# An antibody Fv against a mycobacterial activator domain protein

Our target came from a bacterial transcriptional activator domain-containing protein of Mycobacteriales: MLADLPAEAIKQRAVVLADLAAAAVLEREPEPACGYLDEALKLLGQHWYATAMVRVKAVRQKLRDWDSLPTVRALDDQLYNWHTMIKSLTV

We began with this antibody Fv: VH: QVQLVQSGAEVKKPGSSVKVSCKASGGISSSLGFHWVRQAPGQGLEWMGIIIRLSGNTYYNQRFKGRVTITADESTSTAYMELSSLRSEDTAVYYCARPLLSRYTEYAPRVWGQGTLVTVSS VL: DIVMTQTPLSLSVTPGQPASISCRSSQSLLDLEGTDDLHWYLQKPGQSPQLLIYEGSKRFSGVPDRFSGSGSGTDFTLKISRVEAEDVGVYYCMQDLRILITFGQGTKLEIK

The predicted pose of the binder on its target:
């Protein structure tokens, strides 16, 4: 399904994944939340969409109760890699 | 508590090289990048470059024209900055710095080493 | 390179009085996510720099609320509502919109 989707559908899927992650945090399920955010970040690697990235980061802020959890630390590494990669694409 | 501890002060002759070390302590993951910033006496802060530990990529301020090399040793949590073909203008305090690990919104350099004075004189 | 220009370069302030420092960038620091990639540091005498304000206006944890940042795009301001003796030092703005970081020239704040 995702491999055949046009760019707009991939962007929409990234937003949906961020919203699913937010719902998982509300249910106090940090590991499923990180799974959704990881998938969203992979889609953003195919088709960048600032709205989705903003939502991903907002969910990360809500995960602060679990900052030391290994899956949250792995997410932080991915977010840092994204941060530095975008800044290296200089105009 | 994360600390960055740098190697001691050095006196160097023009034309030589210096290698400053920066060791991260405190048991925190070292996946984040290490920045190097220098400050000549009475002058402002000048960014020299960064090594991204996760990827191994390096980026340098072009003002140094290839004289700076930044490396890292993962096994010792230590980053290095080597400046070659030293000139008297390179006399400065050299700082390493990095972000805090736990917060994506605080990627600006937050933790700074104590600084290393490098004096270049004939 | 993105050029960062601070004014004034020096400030002498009576304790308890406000201070204001301006930082202007040669191009907009607003990133693709709508965040201003502009940060403020204080370097106290004999110390390493310390982060005060990040992303234009966000106060870093533990920084007193008398410090505030404002502005967007190319024009930014750091304000100290009531200067205290411990605020002495050099204030720097810094951009990290691009991987190539640049600092302003610094503003030296002294007590008069």
């Amino acid at each position: 399904m995702l491999a055949d989707l046009p760019a707009e559908a991939i962007k929409q899927r990234a937003v949906v994944l961020a919203d699913l992650a937010a719902a998982a945090v509300l249910e106090r399920e940090p590991e499923p939340a990180c799974g959704y955010l990881d998938e969203a970040l992979k889609l953003l690697g195919q088709h960048w969409y600032a709205t989705a990235m903003v939502r991903v980061k907002a969910v990360r802020q809500k995960l602060r109760d679990w900052d030391s959890l290994p899956t949250v630390r792995a997410l932080d590494d991915q977010l840092y890699n994204w941060h530095t990669m975008i800044k290296s694409l200089t105009v | 508590q994360v600390q960055l501890v740098q190697s001691g002060a050095e006196v160097k002759k023009p034309g030589s090289s210096v290698k400053v070390s920066c060791k991260a302590s405190g048991g925190i993951s070292s996946s984040l990048g290490f920045h190097w910033v220098r400050q000549a006496p009475g002058q402002g802060l000048e960014w020299m470059g960064i090594i991204i530990r996760l990827s191994g990529n390096t980026y340098y301020n072009q003002r140094f024209k290839g004289r700076v090399t930044i490396t890292a040793d993962e096994s010792t949590s230590t980053a290095y900055m080597e400046l070659s073909s030293l000139r008297s203008e390179d006399t400065a305090v050299y700082y390493c710095a990095r972000p805090l690990l736990s917060r994506y919104t605080e990627y600006a350099p937050r933790v700074w080493g104590q600084g290393t004075l490098v004096t270049v004189s004939s | 390179d993105i050029v960062m220009t601070q004014t004034p370069l020096s400030l002498s302030v009576t304790p308890g009085q406000p201070a204001s420092i301006s930082c202007r960038s040669s191009q907009s620091l607003l990133d693709l996510e709508g965040t201003d990639d502009l940060h403020w540091y204080l370097q106290k005498p004999g110390q390493s720099p310390q982060l005060l304000i990040y992303e234009g206006s966000k106060r870093f944890s533990g920084v007193p609320d008398r410090f505030s940042g404002s502005g967007s795009g190319t024009d930014f301001t750091l304000k100290i509502s009531r200067v205290e003796a411990e605020d002495v030092g050099v204030y720097y703005c810094m951009q990290d919109l691009r991987i190539l970081i640049t600092f302003g020239q610094g503003t030296k704040l002294e007590i008069k």

Binder residues carry H: or L: for the heavy or light chain, target residues have no prefix, and numbering is sequential along each chain. Every structure and outcome here was computed, not measured.

The site was mostly helical. The heavy chain gathered around D77, Y80 and T84 and reached across to Q61. The light chain met K57 and K87 with acidic side chains and extended to T90 and V91.

## The third loops and the Y80 patch

The predicted binding call for H:T105L/L:R98Q was a large gain. In CDR-H3, H:T105 had hydrogen-bonded to Q61; leucine instead packed against K57 and Q61, plausibly suiting their hydrocarbon stems. L:Q98 kept the arginine's contacts with T90 and V91, while H:P99 gained Y80 and L:L97 gained T90. Neither substitution could be credited alone, and both went forward as the current lead.

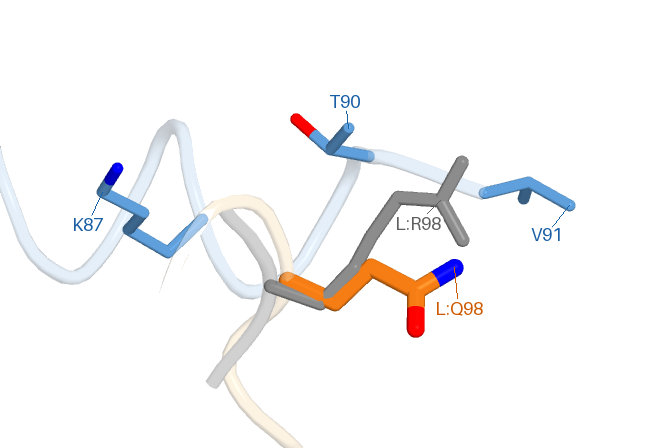
L:R98Q beside T90 and V91, with the old side chain gray, the new one orange and target residues blue. These views use one predicted model apiece and draw its polar contacts as dashes; a bond that most other predictions lack is treated as absent in the text.

H:G33N/H:P99A/H:S102G yielded a binder expected to grip far less firmly than the current lead. H:N33 rested against Y80 but lacked glycine's backbone hydrogen bond to it, a possible cause. H:A99 still met Y80, and position H:102 still only grazed R60 and D76.

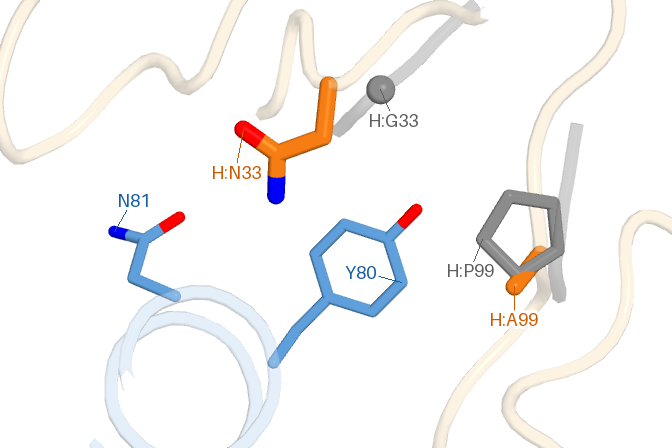
H:G33N/H:P99A near Y80 and N81.

We evaluated H:I52L/H:P99A, which badly hurt predicted binding. H:I52 had leaned on T84 and H:P99 on Y80. Leucine moved a branch point and alanine freed the backbone, but without a reliable pose the cause stayed open.

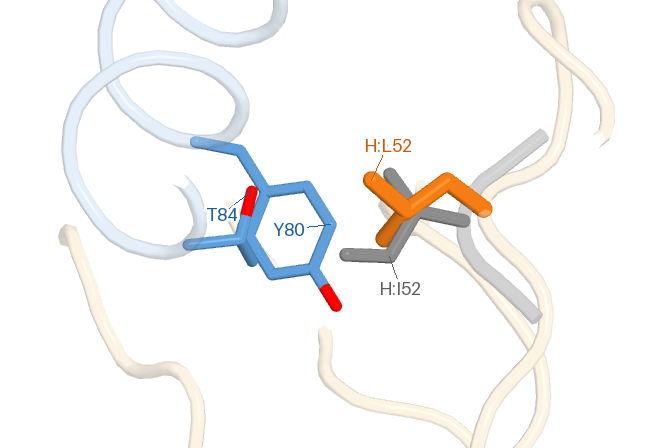
H:I52L near Y80 and T84, with the variant laid onto the earlier pose.

For this binder, H:G33N/H:R103P greatly hindered modelled binding. Asparagine again lost the hydrogen bond to Y80, and proline gave up arginine's packing on R64 and salt bridge with D67. H:L105 left K57 and Q61, and H:Y107 left Y80. New contacts, including an H:E106 salt bridge with K57, apparently could not compensate.

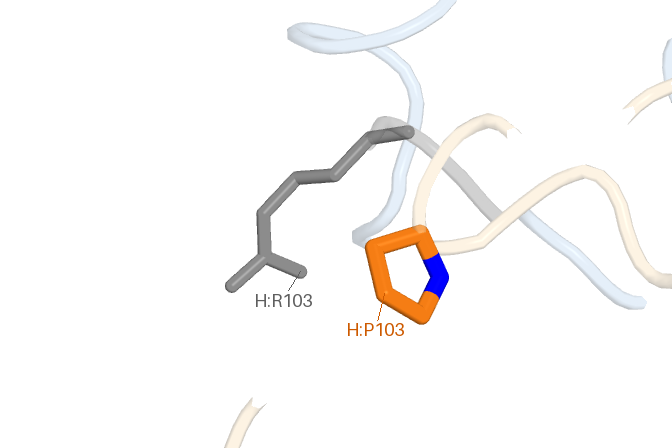
H:R103P, with the old binder laid onto the new pose.

## The helix face from Y80 to S88

The thing to know about H:Y107H/L:Q98T/L:I99V is that it sharply weakened the predicted interaction. H:Y107 had lain against Y80 and H83, whereas the smaller histidine met K87. L:T98 lost V91, and L:V99 lost both T84 and the backbone hydrogen bond to K87. The smaller side chains seemed to cover this helix poorly.

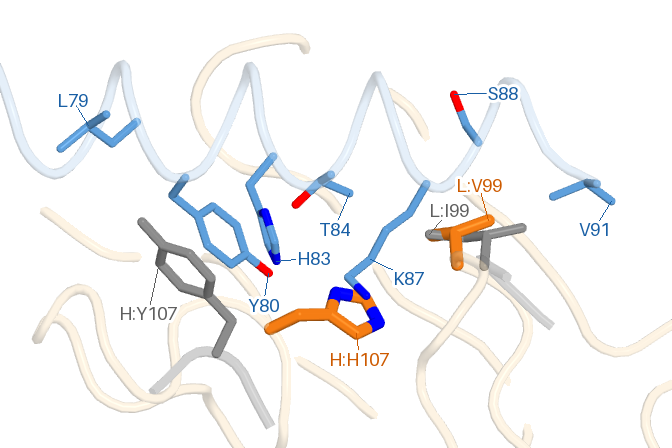
H:Y107H/L:I99V along Y80, H83, T84 and K87.

For H:I52Q/H:L101K/H:R103G, the computed verdict was a large loss. H:Q52 kept T84, reached Y80 and added hydrogen bonds to N81 and T84. However, H:K101 lost leucine's contact with Y80, H:P99 and H:Y107 also left that ring, and H:G103 abandoned R64 and D67. Perhaps the polar gains could not replace the lost packing.

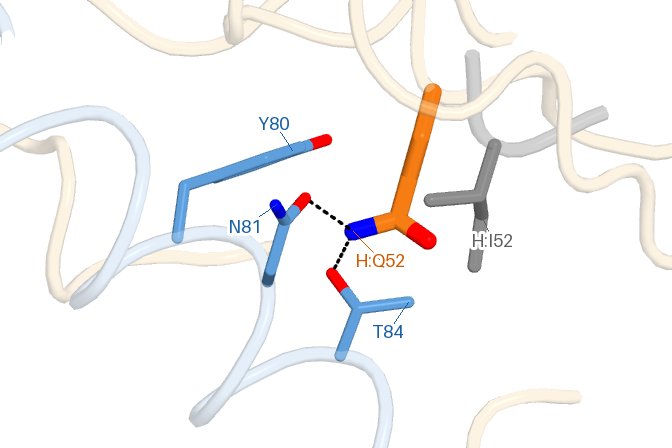
H:I52Q among Y80, N81 and T84.

H:I52S/H:R103M/H:Y107N gave a variant predicted to hold the target much more loosely. It shrank the side chains that had covered T84, Y80 and H83, and removed the charge facing D67. Its placement was too uncertain to read new contacts.

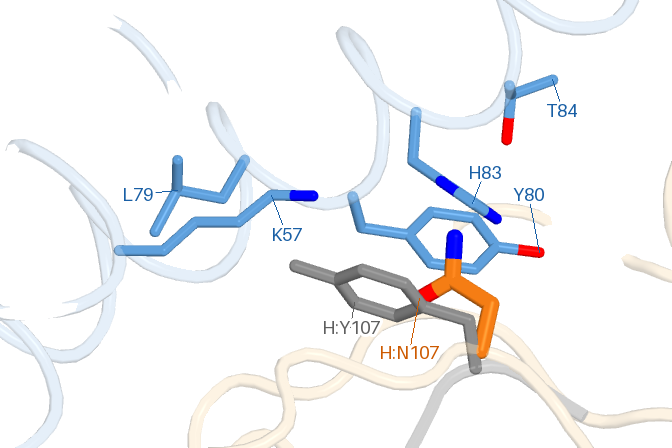
H:Y107N with Y80 and H83.

## The charged residues K57, D77 and K87

When we evaluated H:L105Y/H:Y107Q/L:E33F, computed binding fell steeply. L:E33 had touched M53 and V54 and formed a salt bridge with K57, which phenylalanine could not supply. The heavy chain gained bulk beside K57 and lost its ring beside Y80. No dependable pose emerged to separate these suspects.

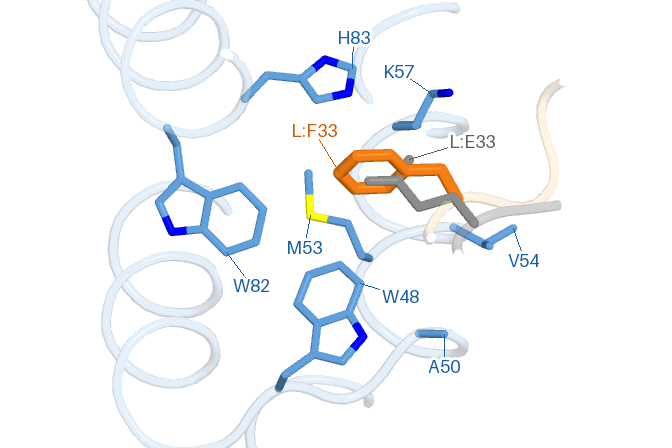
L:E33F with M53, V54 and K57.

In this Fv, H:G33Y/H:L54T/L:Q27V strongly impaired predicted binding. H:G33 had hydrogen-bonded to Y80, H:L54 had covered D77 and N81, and L:Q27 had brushed V91. Tyrosine may have crowded the glycine's space, though the variant could not be placed with confidence.

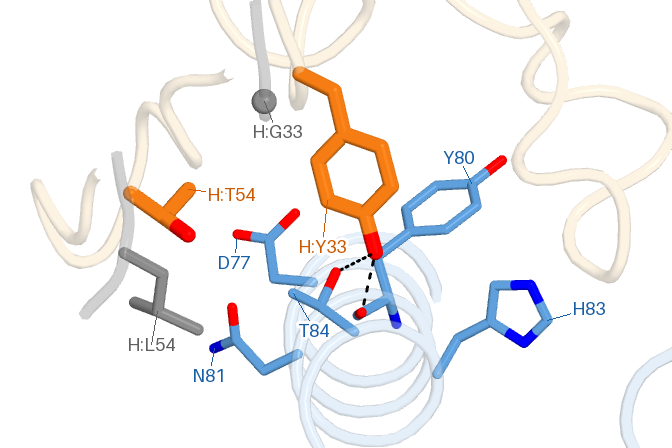
H:G33Y/H:L54T with D77, Y80 and N81.

The point about H:I50F/H:Y104L/L:D37Q is that it greatly weakened the modelled interaction. H:I50 and H:Y104 had only skimmed Y80 and Q61, respectively, while L:D37 had formed a salt bridge with K87. Losing that charge was a plausible cause, with no trustworthy structure to confirm it.

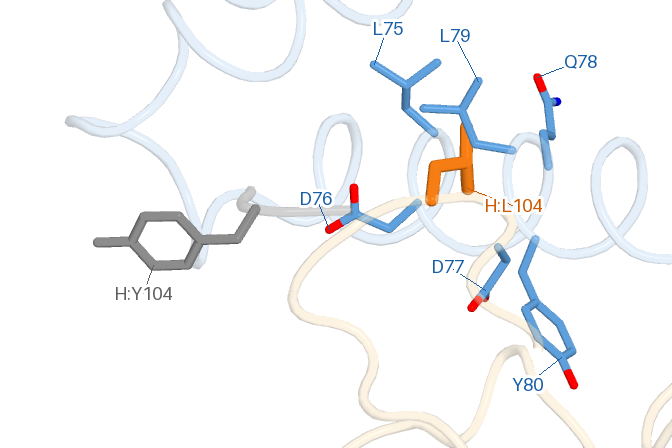
H:Y104L with D76, L79 and Y80, the variant laid onto the earlier pose.

The predicted call for H:S31R/H:L105D was a loss. H:R31 replaced serine's hydrogen bond to D77 with a salt bridge, but approached the similarly positive R73. H:D105 left K57 and Q61 for packing and a backbone hydrogen bond at H83, and H:Y107 moved from Y80 and H83 to K87. Added charge seemed a poor exchange for the earlier packing.

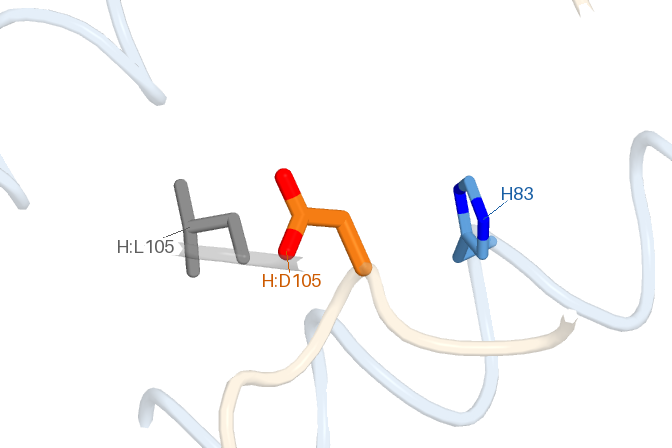
H:L105D beside H83, with the old binder laid onto the new pose.

## The light-chain loops

L:D31Y/L:I99L produced a binder with a far weaker expected grip. L:D31 had scarcely reached K87, but L:I99 had nestled against T84, K87 and S88, with a backbone hydrogen bond to K87. Isoleucine's shape may have mattered, although the new pose remained unresolved.

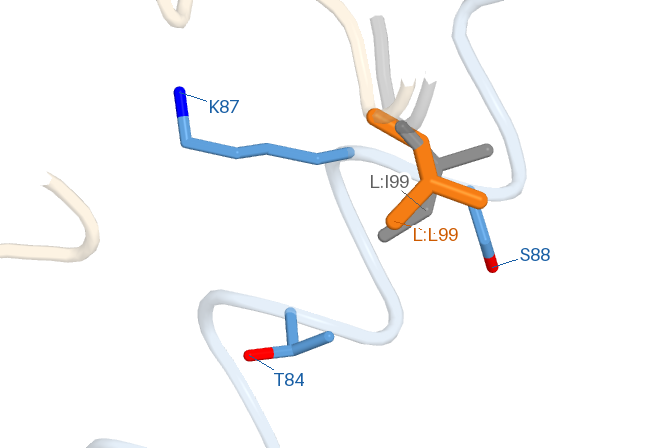
L:I99L with T84, K87 and S88.

Binding was computed for L:L32F/L:E33Y/L:L97Q, and it suffered greatly. L:F32 settled against A50 and V54, where leucine had only grazed W48 and A50. L:Y33 covered M53, V54 and K57 but lost the salt bridge. L:Q97 loosened from T90, and H:L105 left Q61. Extra aromatic surface apparently did not repay these losses.

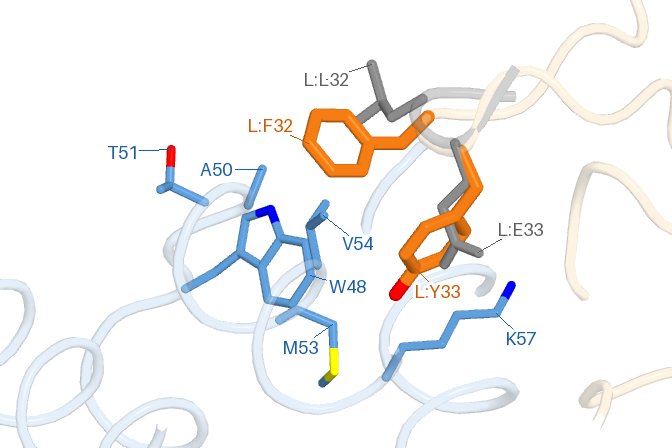
L:L32F/L:E33Y near A50, V54 and K57, with the old binder laid onto the new pose.

## CDR-H3 and its neighbouring loops

For this binder, H:S29H/H:R103P/H:Y104D helped predicted binding. Position H:29 traded a faint contact with D77 for faint ones with R73 and D76. H:P103 surrendered R64 and the D67 salt bridge and merely brushed Q61, as position H:104 did before and after. These contacts explained little, but H:L105 gained R60, so proline or aspartate may have favorably reshaped the loop. This variant became the current lead.

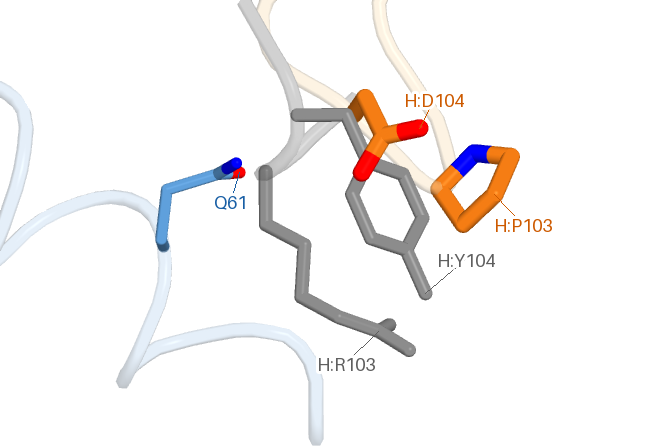
H:R103P/H:Y104D near Q61, with the old binder laid onto the new pose.

What to know about H:G33N/L:I99V is that it weakened the predicted interaction severely. Once more, asparagine lost the backbone hydrogen bond to Y80 and valine lost T84. H:H35 gained a hydrogen bond to Y80, but H:L32 left that ring and H:L54 left D77, suggesting a disturbed fit along the helix.

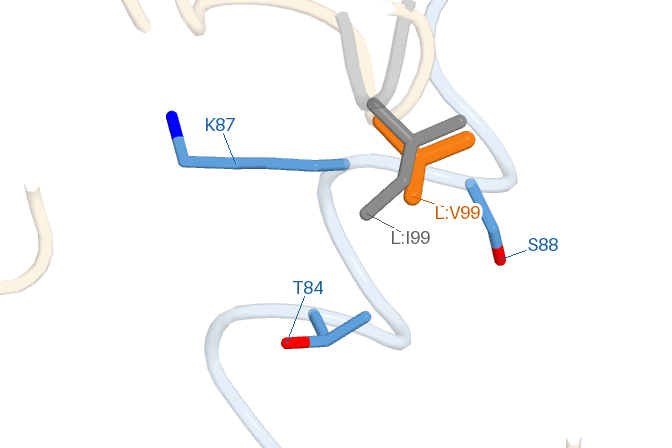
L:I99V beside T84, K87 and S88.

The computed call on H:S102K/H:D104H/H:Y107Q was a large loss. In the current lead, H:S102 hydrogen-bonded to D67, H:D104 grazed Q61, and H:Y107 lay against Y80 and H83. Removing that tyrosine again accompanied a loss, but no convincing pose showed why.

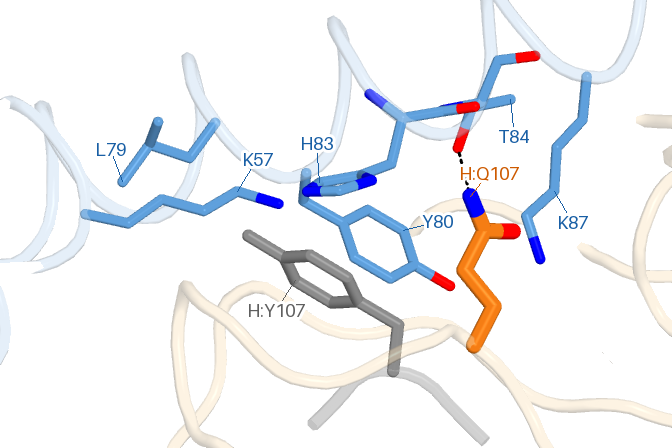
H:Y107Q with Y80, H83 and K87.

H:S102G/L:I99V yielded a binder predicted to grip less firmly than the current lead. Glycine lacked the hydroxyl to bond with D67, and valine, one carbon short of isoleucine, kept K87 and S88 but missed T84. New packing by H:L101 on Y80 and H:P103 on R60 and R64 seemingly fell short.

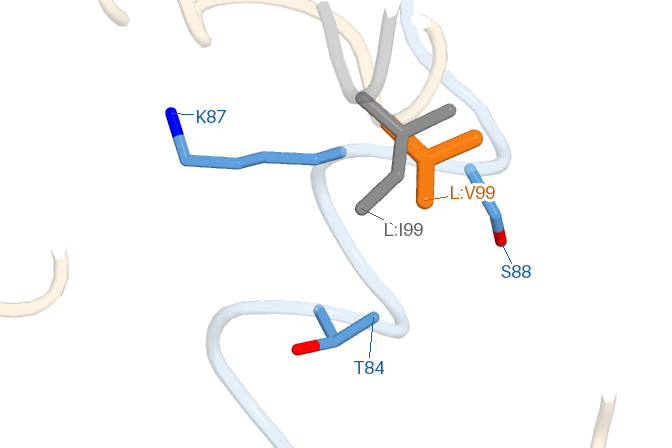
L:I99V against T84, K87 and S88.

We evaluated H:S31Y/H:D104H/H:L105K, which hurt modelled binding badly. H:Y31 lost serine's hydrogen bond to D77 and found no stable partner. H:H104 packed against Q61, but H:K105 only skimmed it, where leucine had covered K57, R60 and Q61. That positive patch may have repelled lysine.

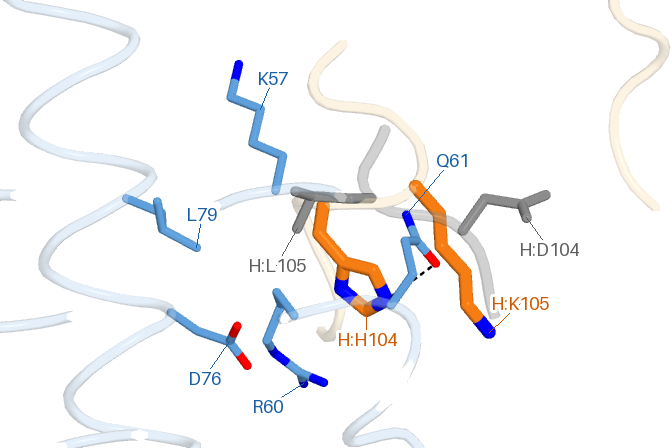
H:D104H/H:L105K near K57, R60 and Q61.

## The whole interface

The best design overall carried H:S29H/H:R103P/H:Y104D/H:T105L/L:R98Q, with a confidently modelled interface and far better predicted binding than the start.

Its sequence was: VH: QVQLVQSGAEVKKPGSSVKVSCKASGGIHSSLGFHWVRQAPGQGLEWMGIIIRLSGNTYYNQRFKGRVTITADESTSTAYMELSSLRSEDTAVYYCARPLLSPDLEYAPRVWGQGTLVTVSS VL: DIVMTQTPLSLSVTPGQPASISCRSSQSLLDLEGTDDLHWYLQKPGQSPQLLIYEGSKRFSGVPDRFSGSGSGTDFTLKISRVEAEDVGVYYCMQDLQILITFGQGTKLEIK

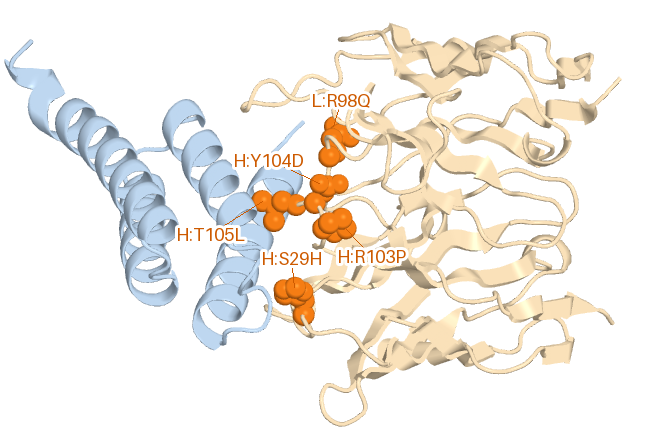
The final complex, with the target pale blue, the binder pale orange and side chains changed from the start as orange spheres.

So what did this target want? Because substitutions always came in groups, the lessons for single positions remained inferences.

Along the central helix, the predictions favored glycine at H:33 for its backbone hydrogen bond to Y80, tyrosine at H:107 against Y80 and H83, and isoleucines at H:52 and L:99 against T84. H:L32, H:L54 and H:P99 completed this nonpolar surface. They also favored leucine at H:105 across K57, R60 and Q61, small hydrogen-bonding serines at H:31 and H:102 for D77 and D67, and acids at L:33 for K57 and at L:37 and L:96 for K87.

The salt bridge from H:103 to D67 appeared dispensable. What the predictions disfavored was adding a side chain at H:33, shrinking H:107 or L:99, putting a charge at H:105, or giving up the acids that faced the target's lysines.